# Editing a nanobody against CutA

The target is the divalent-cation tolerance protein CutA from Gammaproteobacteria.

Target sequence: MQDQYALLVLTTCPDKDTAVSIADVLVQEGLAACVQISAPVQSVYRWQGKVCIETEVQLFIKCHTSGYDALQQRLLSLHPYELPEIIALKLDRGLPGYLDWIKETTHP

Starting nanobody, numbered sequentially along the chain: QVQLQESGGGLVQAGGSLRLSCAKSGRTSSKLGIGWFRQAPGKEREFVAAIIYPLDITNYADSVKGRFTILRDKGMNTAYLQMNSLEPEDTAVYYCAAGRRYGYTDSSYDFWGQGTQVTVSS

Backbone model:
């Protein structure tokens, strides 16, 4: 049985407008406490037998385990990729008040 | 495999309008967005506009903003490029493209149509 804790969820988008639109929805719906949107990054990956180099934008999504399943479902529905990167990292420790804020702010 | 077919090209006088269509067929999905590119004689193919599903995020090259509009059908199987206030500089072969990635470059798209000619006369 998993304990409750804050998560850092990672996903990439094809451009900033997509990233902003996704971030806005996740925060407005209480699925994420905060979403940070990176400057453009270079992604190197294999797709259909080819090595591809593309410009993407990384999202750093802070949420709580209590809302993760709802977050993942919503993010998948909004994401333009058929198989998007959606991975979560446990926040091992952090400023207690900030971690409390993530929990209080994540209300699916 | 996805197949793309452009239509709606032709000859039009400056200031006129034209609507291009891009039909997707084969193994498509509702997330497969559409980009439009064009290539004038002696020039490299350049980005014109794109629509990214499902949020319908649209992007336009600066040279066409305010004049061109991407539209789609409800089933997301056909996208349209409405071209208003056409100028002779818009003369080119127009290509639609689709893929899981989009961007300003050809490498962002997996599937391409054969192209449709648009000619804008003075």
């Amino acid at each position: 049985m998993q304990d409750q804790y804050a998560l850092l969820v990672l996903t990439t988008c094809p451009d900033k407008d997509t990233a902003v639109s996704i971030a806005d929805v996740l925060v407005q719906e209480g699925l994420a406490a905060c979403v940070q949107i990176s400057a453009p990054v270079q992604s190197v990956y294999r797709w259909q037998g080819k090595v591809c180099i593309e410009t993407e934008v990384q999202l750093f999504i802070k949420c709580h385990t209590s809302g993760y399943d709802a977050l993942q479902q919503r993010l998948l529905s909004l994401h333009p990729y058929e198989l998007p990167e959606i991975i979560a990292l446990k926040l091992d420790r952090g400023l207690p008040g900030y971690l409390d804020w993530i929990k209080e702010t994540t209300h699916p | 495999q996805v197949q793309l077919q452009e239509s709606g090209g032709g000859l039009v006088q400056a200031g006129g309008s034209l609507r291009l269509s891009c039909a997707k067929s084969g193994r498509t999905s509702s997330k497969l967005g559409i980009g439009w590119f064009r290539q004038a004689p002696g020039k490299e193919r350049e980005f014109v506009a794109a629509i990214i599903y499902p949020l319908d995020i649209t992007n336009y090259a600066d040279s066409v903003k305010g004049r061109f509009t991407i539209l789609r059908d409800k089933g997301m199987n056909t996208a349209y490029l409405q071209m208003n206030s056409l100028e002779p500089e818009d003369t080119a072969v127009y290509y639609c493209a689709a893929g899981r990635r989009y961007g300003y470059t050809d490498s962002s798209y997996d599937f391409w149509g054969q192209g449709t000619q648009v000619t804008v006369s003075s």

Every structure and binding effect described here is a computed prediction, and none has been measured.

## Step 1: Leu32→Glu, Arg100→Ile and Tyr102→Arg

What is the verdict on these nanobody edits together: tighter, looser or unchanged binding?

Result: Tighter, by prediction, and this design becomes the incumbent. In CDR3, Tyr102 only grazes CutA's Pro14, whereas Arg102 forms salt bridges with the target's Glu56 and Glu85, hydrogen-bonds to Thr12 and lies against Tyr45 and Tyr81. The neighbouring binder residue, Arg101, gives up its own contacts with Glu56 and Tyr81.

Position 100 trades contact with CutA's Trp47 for a light touch on Pro80, and position 32 in CDR1 makes no lasting contact either way. Arginine plausibly suits the acidic, aromatic site, but this step cannot separate the edits.

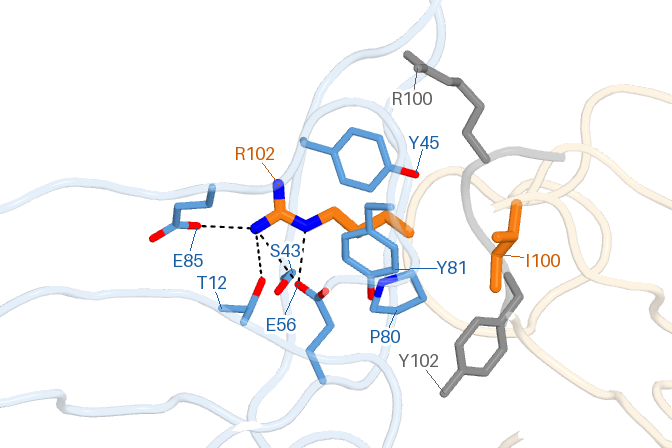
Tyr102→Arg and Arg100→Ile near CutA's Tyr45, Glu56, Pro80, Tyr81 and Glu85, with the old binder laid onto the new pose, old side chains gray, new ones orange and target residues blue. Throughout, dashed lines are the polar contacts of just the one model drawn; only those that persist from model to model count as bonds in the text.

## Step 2: Ile52→His

Does binding go down after Ile52→His?

Result: Yes, predicted binding falls sharply, so the incumbent stays. Ile52 in CDR2 rests against the target's Thr18 and Pro80. With histidine there is no reliable docked arrangement, perhaps because its rigid ring fits that space poorly.

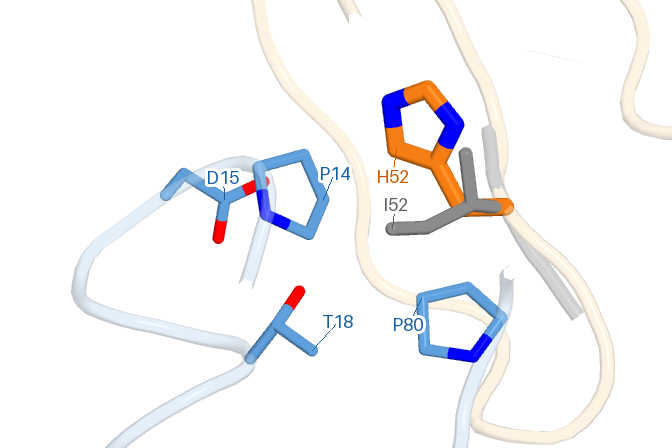
Ile52→His beside CutA's Pro14, Asp15, Thr18 and Pro80.

## Step 3: Lys31→Gly, Ile57→Leu and Ile100→Val

Do these edits affect how the nanobody binds?

Result: They seem to: modelled binding weakens greatly, and none is kept. In the incumbent, Lys31 in CDR1 hydrogen-bonds to the target backbone at Leu76, His79 and Tyr81, Ile57 in CDR2 contacts CutA's Asp17, and Ile100 brushes Pro80. The variant cannot be placed with confidence. Removing the lysine side chain is the likeliest cause, although the other edits may contribute.

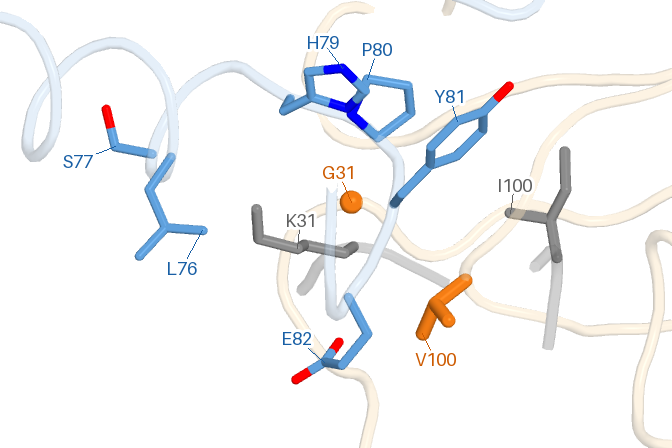
Lys31→Gly and Ile100→Val laid onto the earlier pose, near CutA's Leu76, His79, Pro80, Tyr81 and Glu82.

## Step 4: Tyr53→Leu, Arg101→His and Gly103→Asp

Is this combination a good or a bad idea for binding?

Result: A bad one, with a steep predicted drop, and the incumbent stands. Before the edits, Tyr53 in CDR2 skims CutA's Pro80, Arg101 engages its Tyr45 and Trp47, and the backbone of Gly103 hydrogen-bonds to its Tyr81. Afterwards, no dependable complex emerges. Aspartate may be unwelcome near the target's glutamates, but no single edit can be blamed.

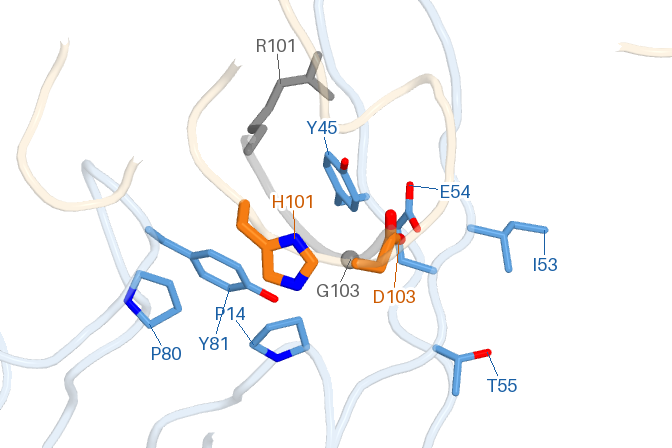
Arg101→His and Gly103→Asp laid onto the earlier pose, near CutA's Tyr45, Glu54 and Tyr81.

## Step 5: Arg102→Tyr

Does binding survive Arg102→Tyr intact?

Result: No, it is predicted to weaken severely, so Arg102 stays. Tyrosine cannot form salt bridges with the target's Glu56 and Glu85, and the variant's placement becomes uncertain. This lone reversal shows that the incumbent depends on the arginine, probably for both its charge and its reach.

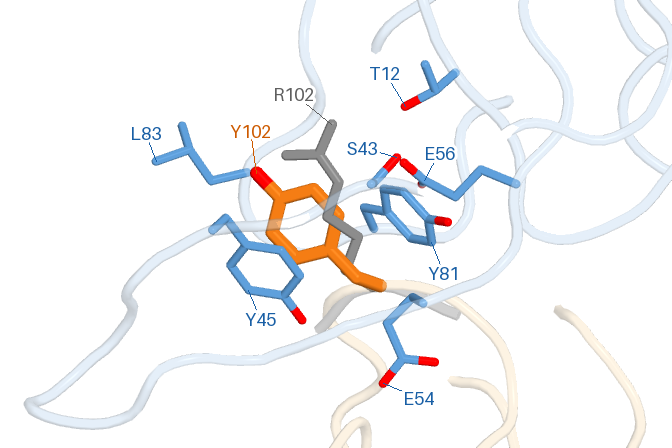
Arg102→Tyr among CutA's Thr12, Tyr45, Glu54, Glu56 and Tyr81.

## Step 6: Ile52→Asn

Is Ile52→Asn likely to hurt the interaction?

Result: No, it should help a great deal, and the variant becomes the incumbent. Asn52 keeps the contact with CutA's Pro80 but leaves Thr18. Elsewhere, the binder's Ser108 gains a hydrogen bond to the target's Glu54, which Arg102 now also touches, while Asn59, Arg101 and the Thr105 backbone lose hydrogen bonds.

A compact polar side chain may sit here more comfortably than isoleucine or a histidine ring. The contacts alone do not explain so large a gain.

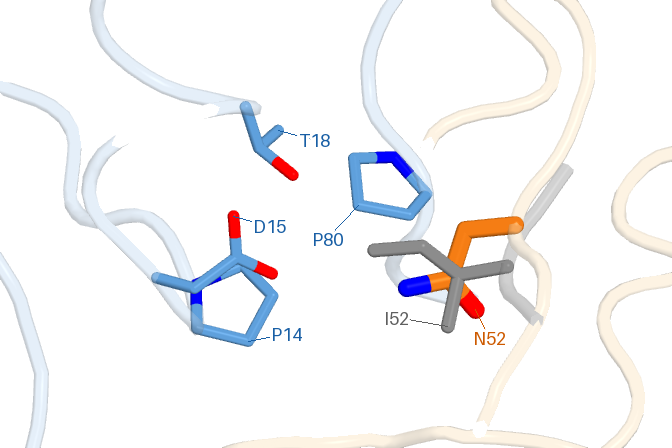
Ile52→Asn beside CutA's Pro14, Asp15, Thr18 and Pro80.

## Step 7: Lys31→Met

Is binding tighter, looser or the same with Lys31→Met?

Result: Much looser, as modelled, and the edit is dropped. Lys31 hydrogen-bonds to the target backbone at Leu76 and His79, near the end of a helix, and lies along Pro80, Tyr81 and Glu82. Methionine has a similar length but no charged amino group, and it yields no trustworthy complex. Together with the glycine variant, this suggests that the lysine's tip matters.

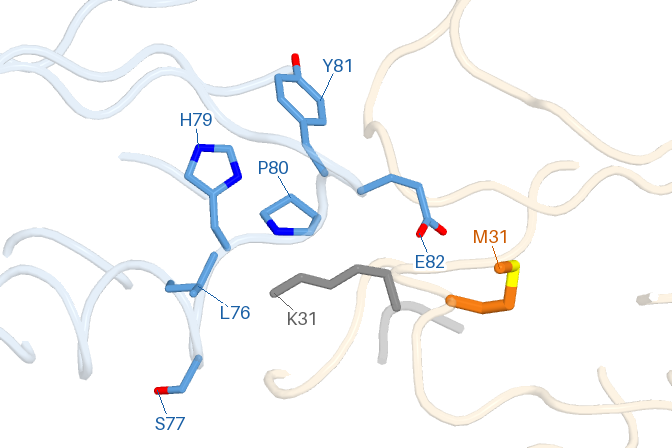
Lys31→Met laid onto the earlier pose, near CutA's Leu76, His79, Pro80, Tyr81 and Glu82.

## Step 8: Asn52→Thr, Ile100→Arg and Asp106→Glu

Do these edits lower binding?

Result: Yes, predicted binding goes down, and the incumbent remains. Thr52 only brushes CutA's Thr18 and Pro80. Ile100 lies against the target's Tyr81 and shares a backbone hydrogen bond with Glu82, whereas Arg100 touches Pro14 instead. Position 106 in CDR3 has no stable contact in either form. A poorer fit to CutA's Pro80–Glu82 loop could explain the loss, but the edits are not isolated.

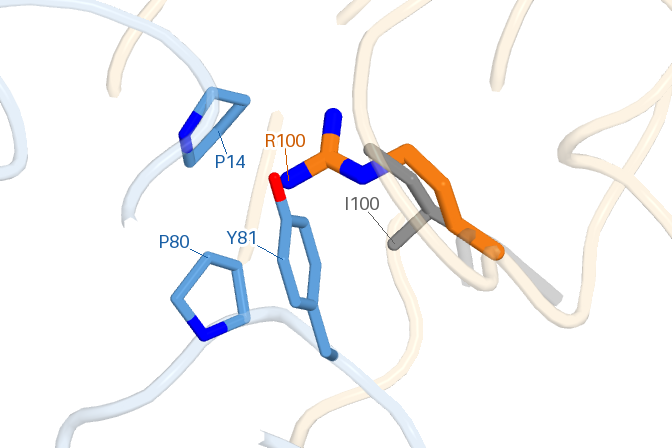
Ile100→Arg near CutA's Pro14, Pro80 and Tyr81.

## Step 9: Gly99→Leu

Does Gly99→Leu make a difference to binding?

Result: It appears to: computed binding is far weaker, so glycine stays. Gly99 in CDR3 just reaches CutA's Glu82, while leucine finds no steady partner. The nanobody shifts, making some new contacts, but Asn52, Asn59 and Ile100 come away from the target's Pro80, Asp15 and Tyr81, respectively. The added bulk may distort the loop.

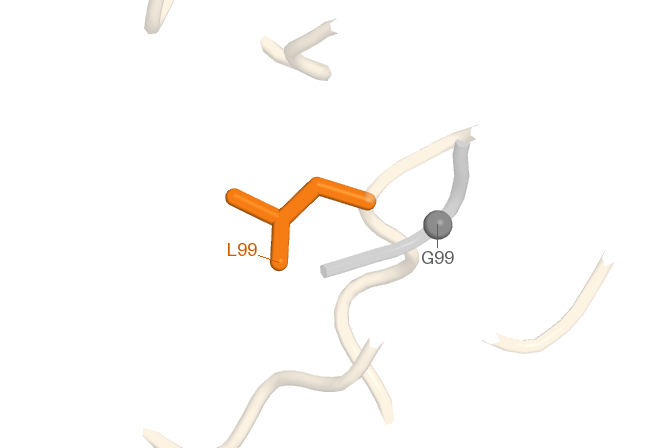
Gly99→Leu with the old binder laid onto the new pose and no target residue close enough to draw.

## Step 10: Asn59→Arg

Is Asn59→Arg good or bad for binding?

Result: Neither, as predicted binding holds about steady, and the incumbent keeps Asn59. This CDR2 residue rests on CutA's Asp15, which arginine only grazes. No salt bridge appears, so a nearby opposite charge does not guarantee a gain.

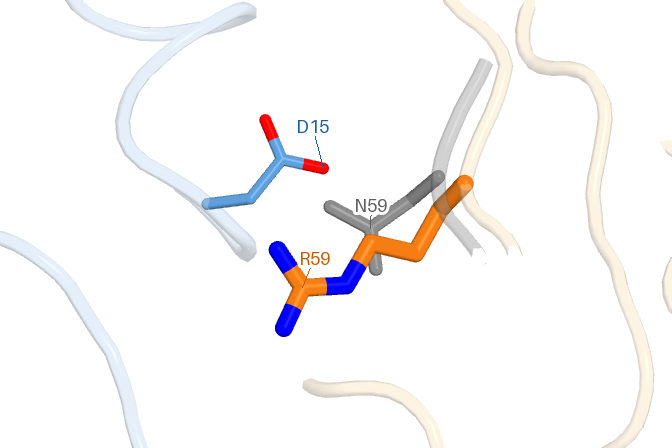
Asn59→Arg beside CutA's Asp15.

## Step 11: Arg101→Lys

Does binding come through Arg101→Lys intact?

Result: Yes, it is predicted to be about the same, and the incumbent is retained. Both long, positive side chains lie against the target's Trp47. The binder's Lys31 loses contact with CutA's Pro80, and Ile100 loses its backbone bond to Glu82, at no evident net cost.

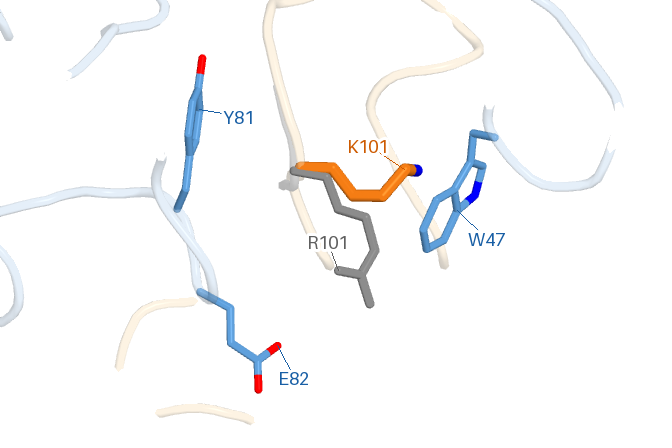
Arg101→Lys near CutA's Trp47, Tyr81 and Glu82.

## Step 12: Tyr53→Trp, Tyr104→Phe and Thr105→Pro

Are these edits likely to harm the interaction?

Result: Yes, the predicted harm is large, and none is carried forward. In CDR3, Tyr104 hydrogen-bonds to CutA's Asp15 and Thr105 to its Glu54. Both replacements lack the hydroxyl group, and both settle against the target's Tyr45 as the nanobody shifts. Trp53, like the tyrosine it replaces, touches the target only lightly. The lost polar bonds or proline's stiffness could be responsible, though the effects cannot be separated.

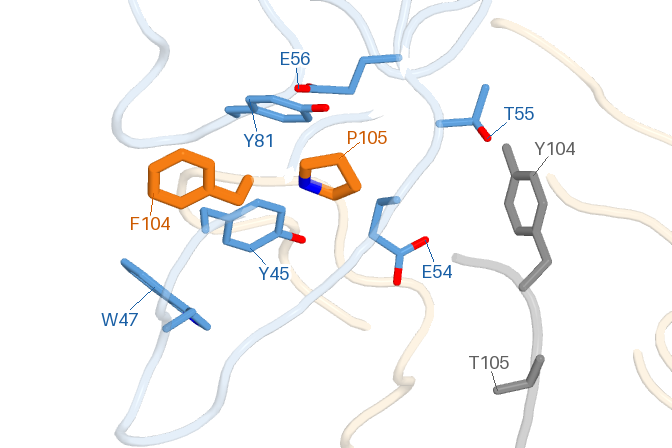
Tyr104→Phe and Thr105→Pro near CutA's Tyr45, Glu54 and Glu56, with the old binder laid onto the new pose.

## Step 13: Ser29→Asp

What is the verdict on Ser29→Asp: tighter, looser or unchanged?

Result: Tighter, according to the prediction, making this the new incumbent. Ser29 in CDR1 hydrogen-bonds to the target's Glu82, whereas Asp29 has no persistent target contact. The contacts do not account for the improvement.

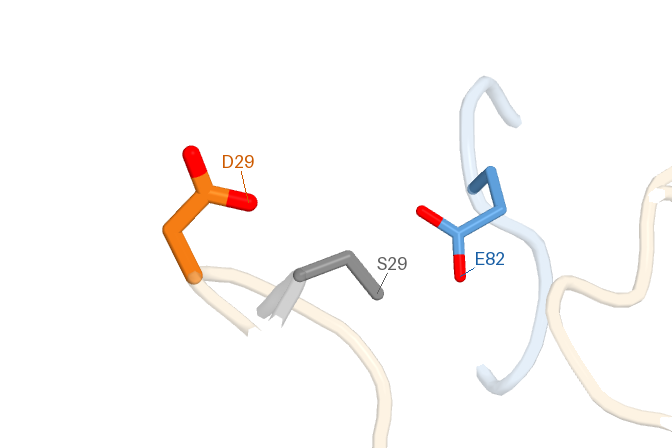
Ser29→Asp near CutA's Glu82.

## Step 14: Thr105→Ser

Does binding decline after Thr105→Ser?

Result: No, it stays roughly level in the model, and Thr105 is retained. Serine keeps the hydrogen bond to CutA's Glu54 and adds one through its backbone. The binder's Ser107 and Ser108 lose their contacts with the target's Cys52 and Glu54, respectively. Threonine's methyl group seems dispensable.

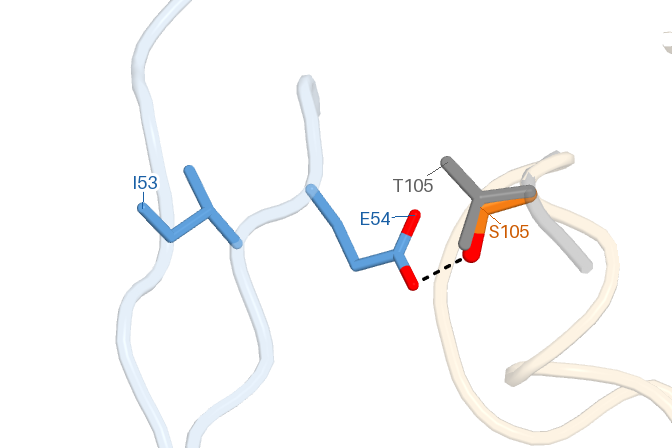
Thr105→Ser beside CutA's Ile53 and Glu54.

## Step 15: Arg101→Tyr

Does Arg101→Tyr affect binding?

Result: It seems to: predicted binding weakens, and the incumbent stays. Tyr101 keeps contact with CutA's Trp47 and adds Tyr45, while the binder's Ser107 leaves the target's Cys52. Since lysine is tolerated, a flexible positive side chain may suit this spot better than a ring, even one that makes extra contact.

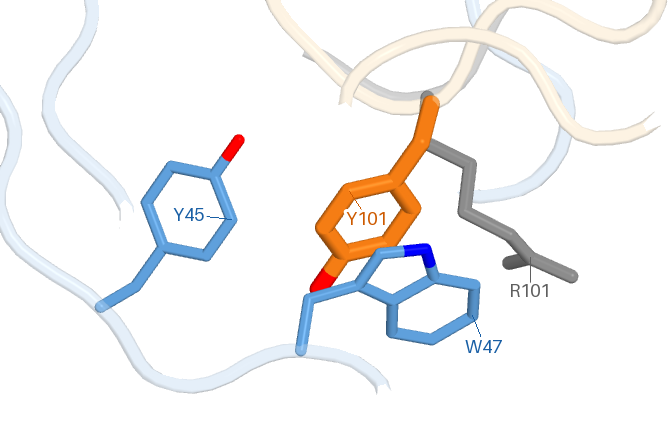
Arg101→Tyr against CutA's Tyr45 and Trp47.

## Step 16: Tyr109→Val

Is Tyr109→Val a good idea or a bad one?

Result: A bad one: computed binding drops heavily, and Tyr109 stays. Neither residue at this CDR3 position holds a contact with the target. Yet despite some gains elsewhere, Ile100 loses its hold on CutA's Tyr81 and Glu82, and Arg102 loses its hydrogen bond to Thr12. The tyrosine may brace the loop from within the nanobody.

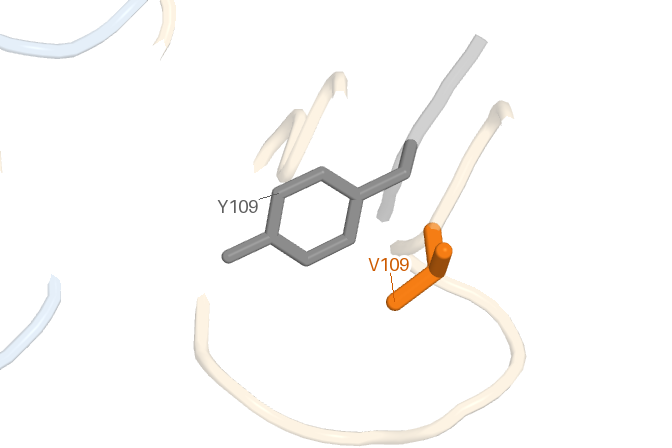
Tyr109→Val, with no target residue close enough to draw.

## Step 17: Gly103→Glu

Does binding survive Gly103→Glu?

Result: No, it is predicted to weaken drastically, and the edit is discarded. The backbone of Gly103 hydrogen-bonds to CutA's Tyr81, and with glutamate the complex cannot be modelled reliably. As with the earlier aspartate variant, crowding or repulsion from the target's Glu54 and Glu56 is plausible. Only acidic replacements are tested, so size and charge cannot be told apart.

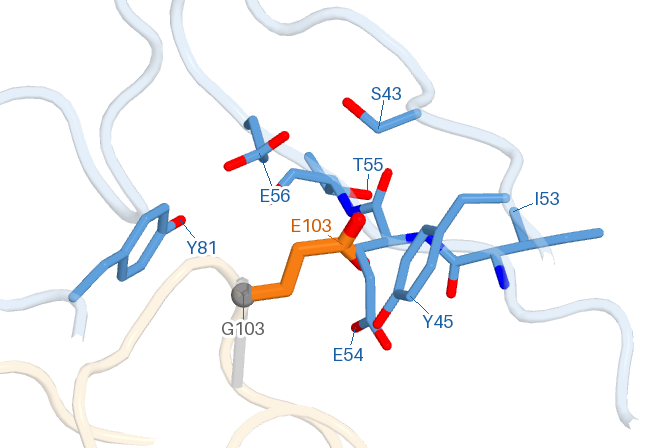
Gly103→Glu laid onto the earlier pose, near CutA's Tyr45, Glu54, Glu56 and Tyr81.

## What CutA wants from a binder

The best design is the incumbent from step 13, carrying Ser29→Asp, Leu32→Glu, Ile52→Asn, Arg100→Ile and Tyr102→Arg. Its interface is modelled with confidence, and it is predicted to bind far better than the start.

Final sequence: QVQLQESGGGLVQAGGSLRLSCAKSGRTDSKEGIGWFRQAPGKEREFVAAINYPLDITNYADSVKGRFTILRDKGMNTAYLQMNSLEPEDTAVYYCAAGIRRGYTDSSYDFWGQGTQVTVSS

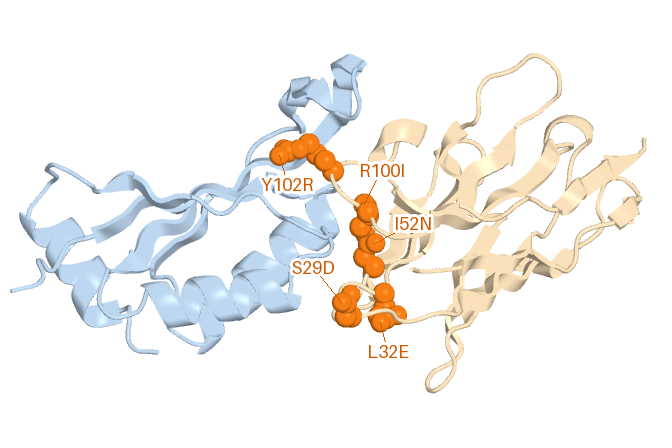
The final complex, with CutA pale blue, the nanobody pale orange and side chains that differ from the start as orange spheres.

The predictions favor positive side chains at specific binder positions: Arg102 to pair with CutA's Glu56 and Glu85, Lys31 to bond to its backbone at Leu76 and His79, and arginine or lysine at 101 against its Trp47.

Around these anchors, they favor compact, polar Asn52 beside the target's Pro80, and Asp29 for reasons that remain unclear. Threonine or serine serves at 105, bonding to CutA's Glu54. Ile100 against the target's Tyr81 and Tyr104 bonded to its Asp15 also look worth keeping, though both are tested only alongside other edits.

The predictions argue against removing the charge at binder positions 31, 101 or 102, putting histidine at 52, adding bulk at Gly99 or placing an acid at Gly103. They also favor keeping Tyr109, which appears to support the interface without touching the target.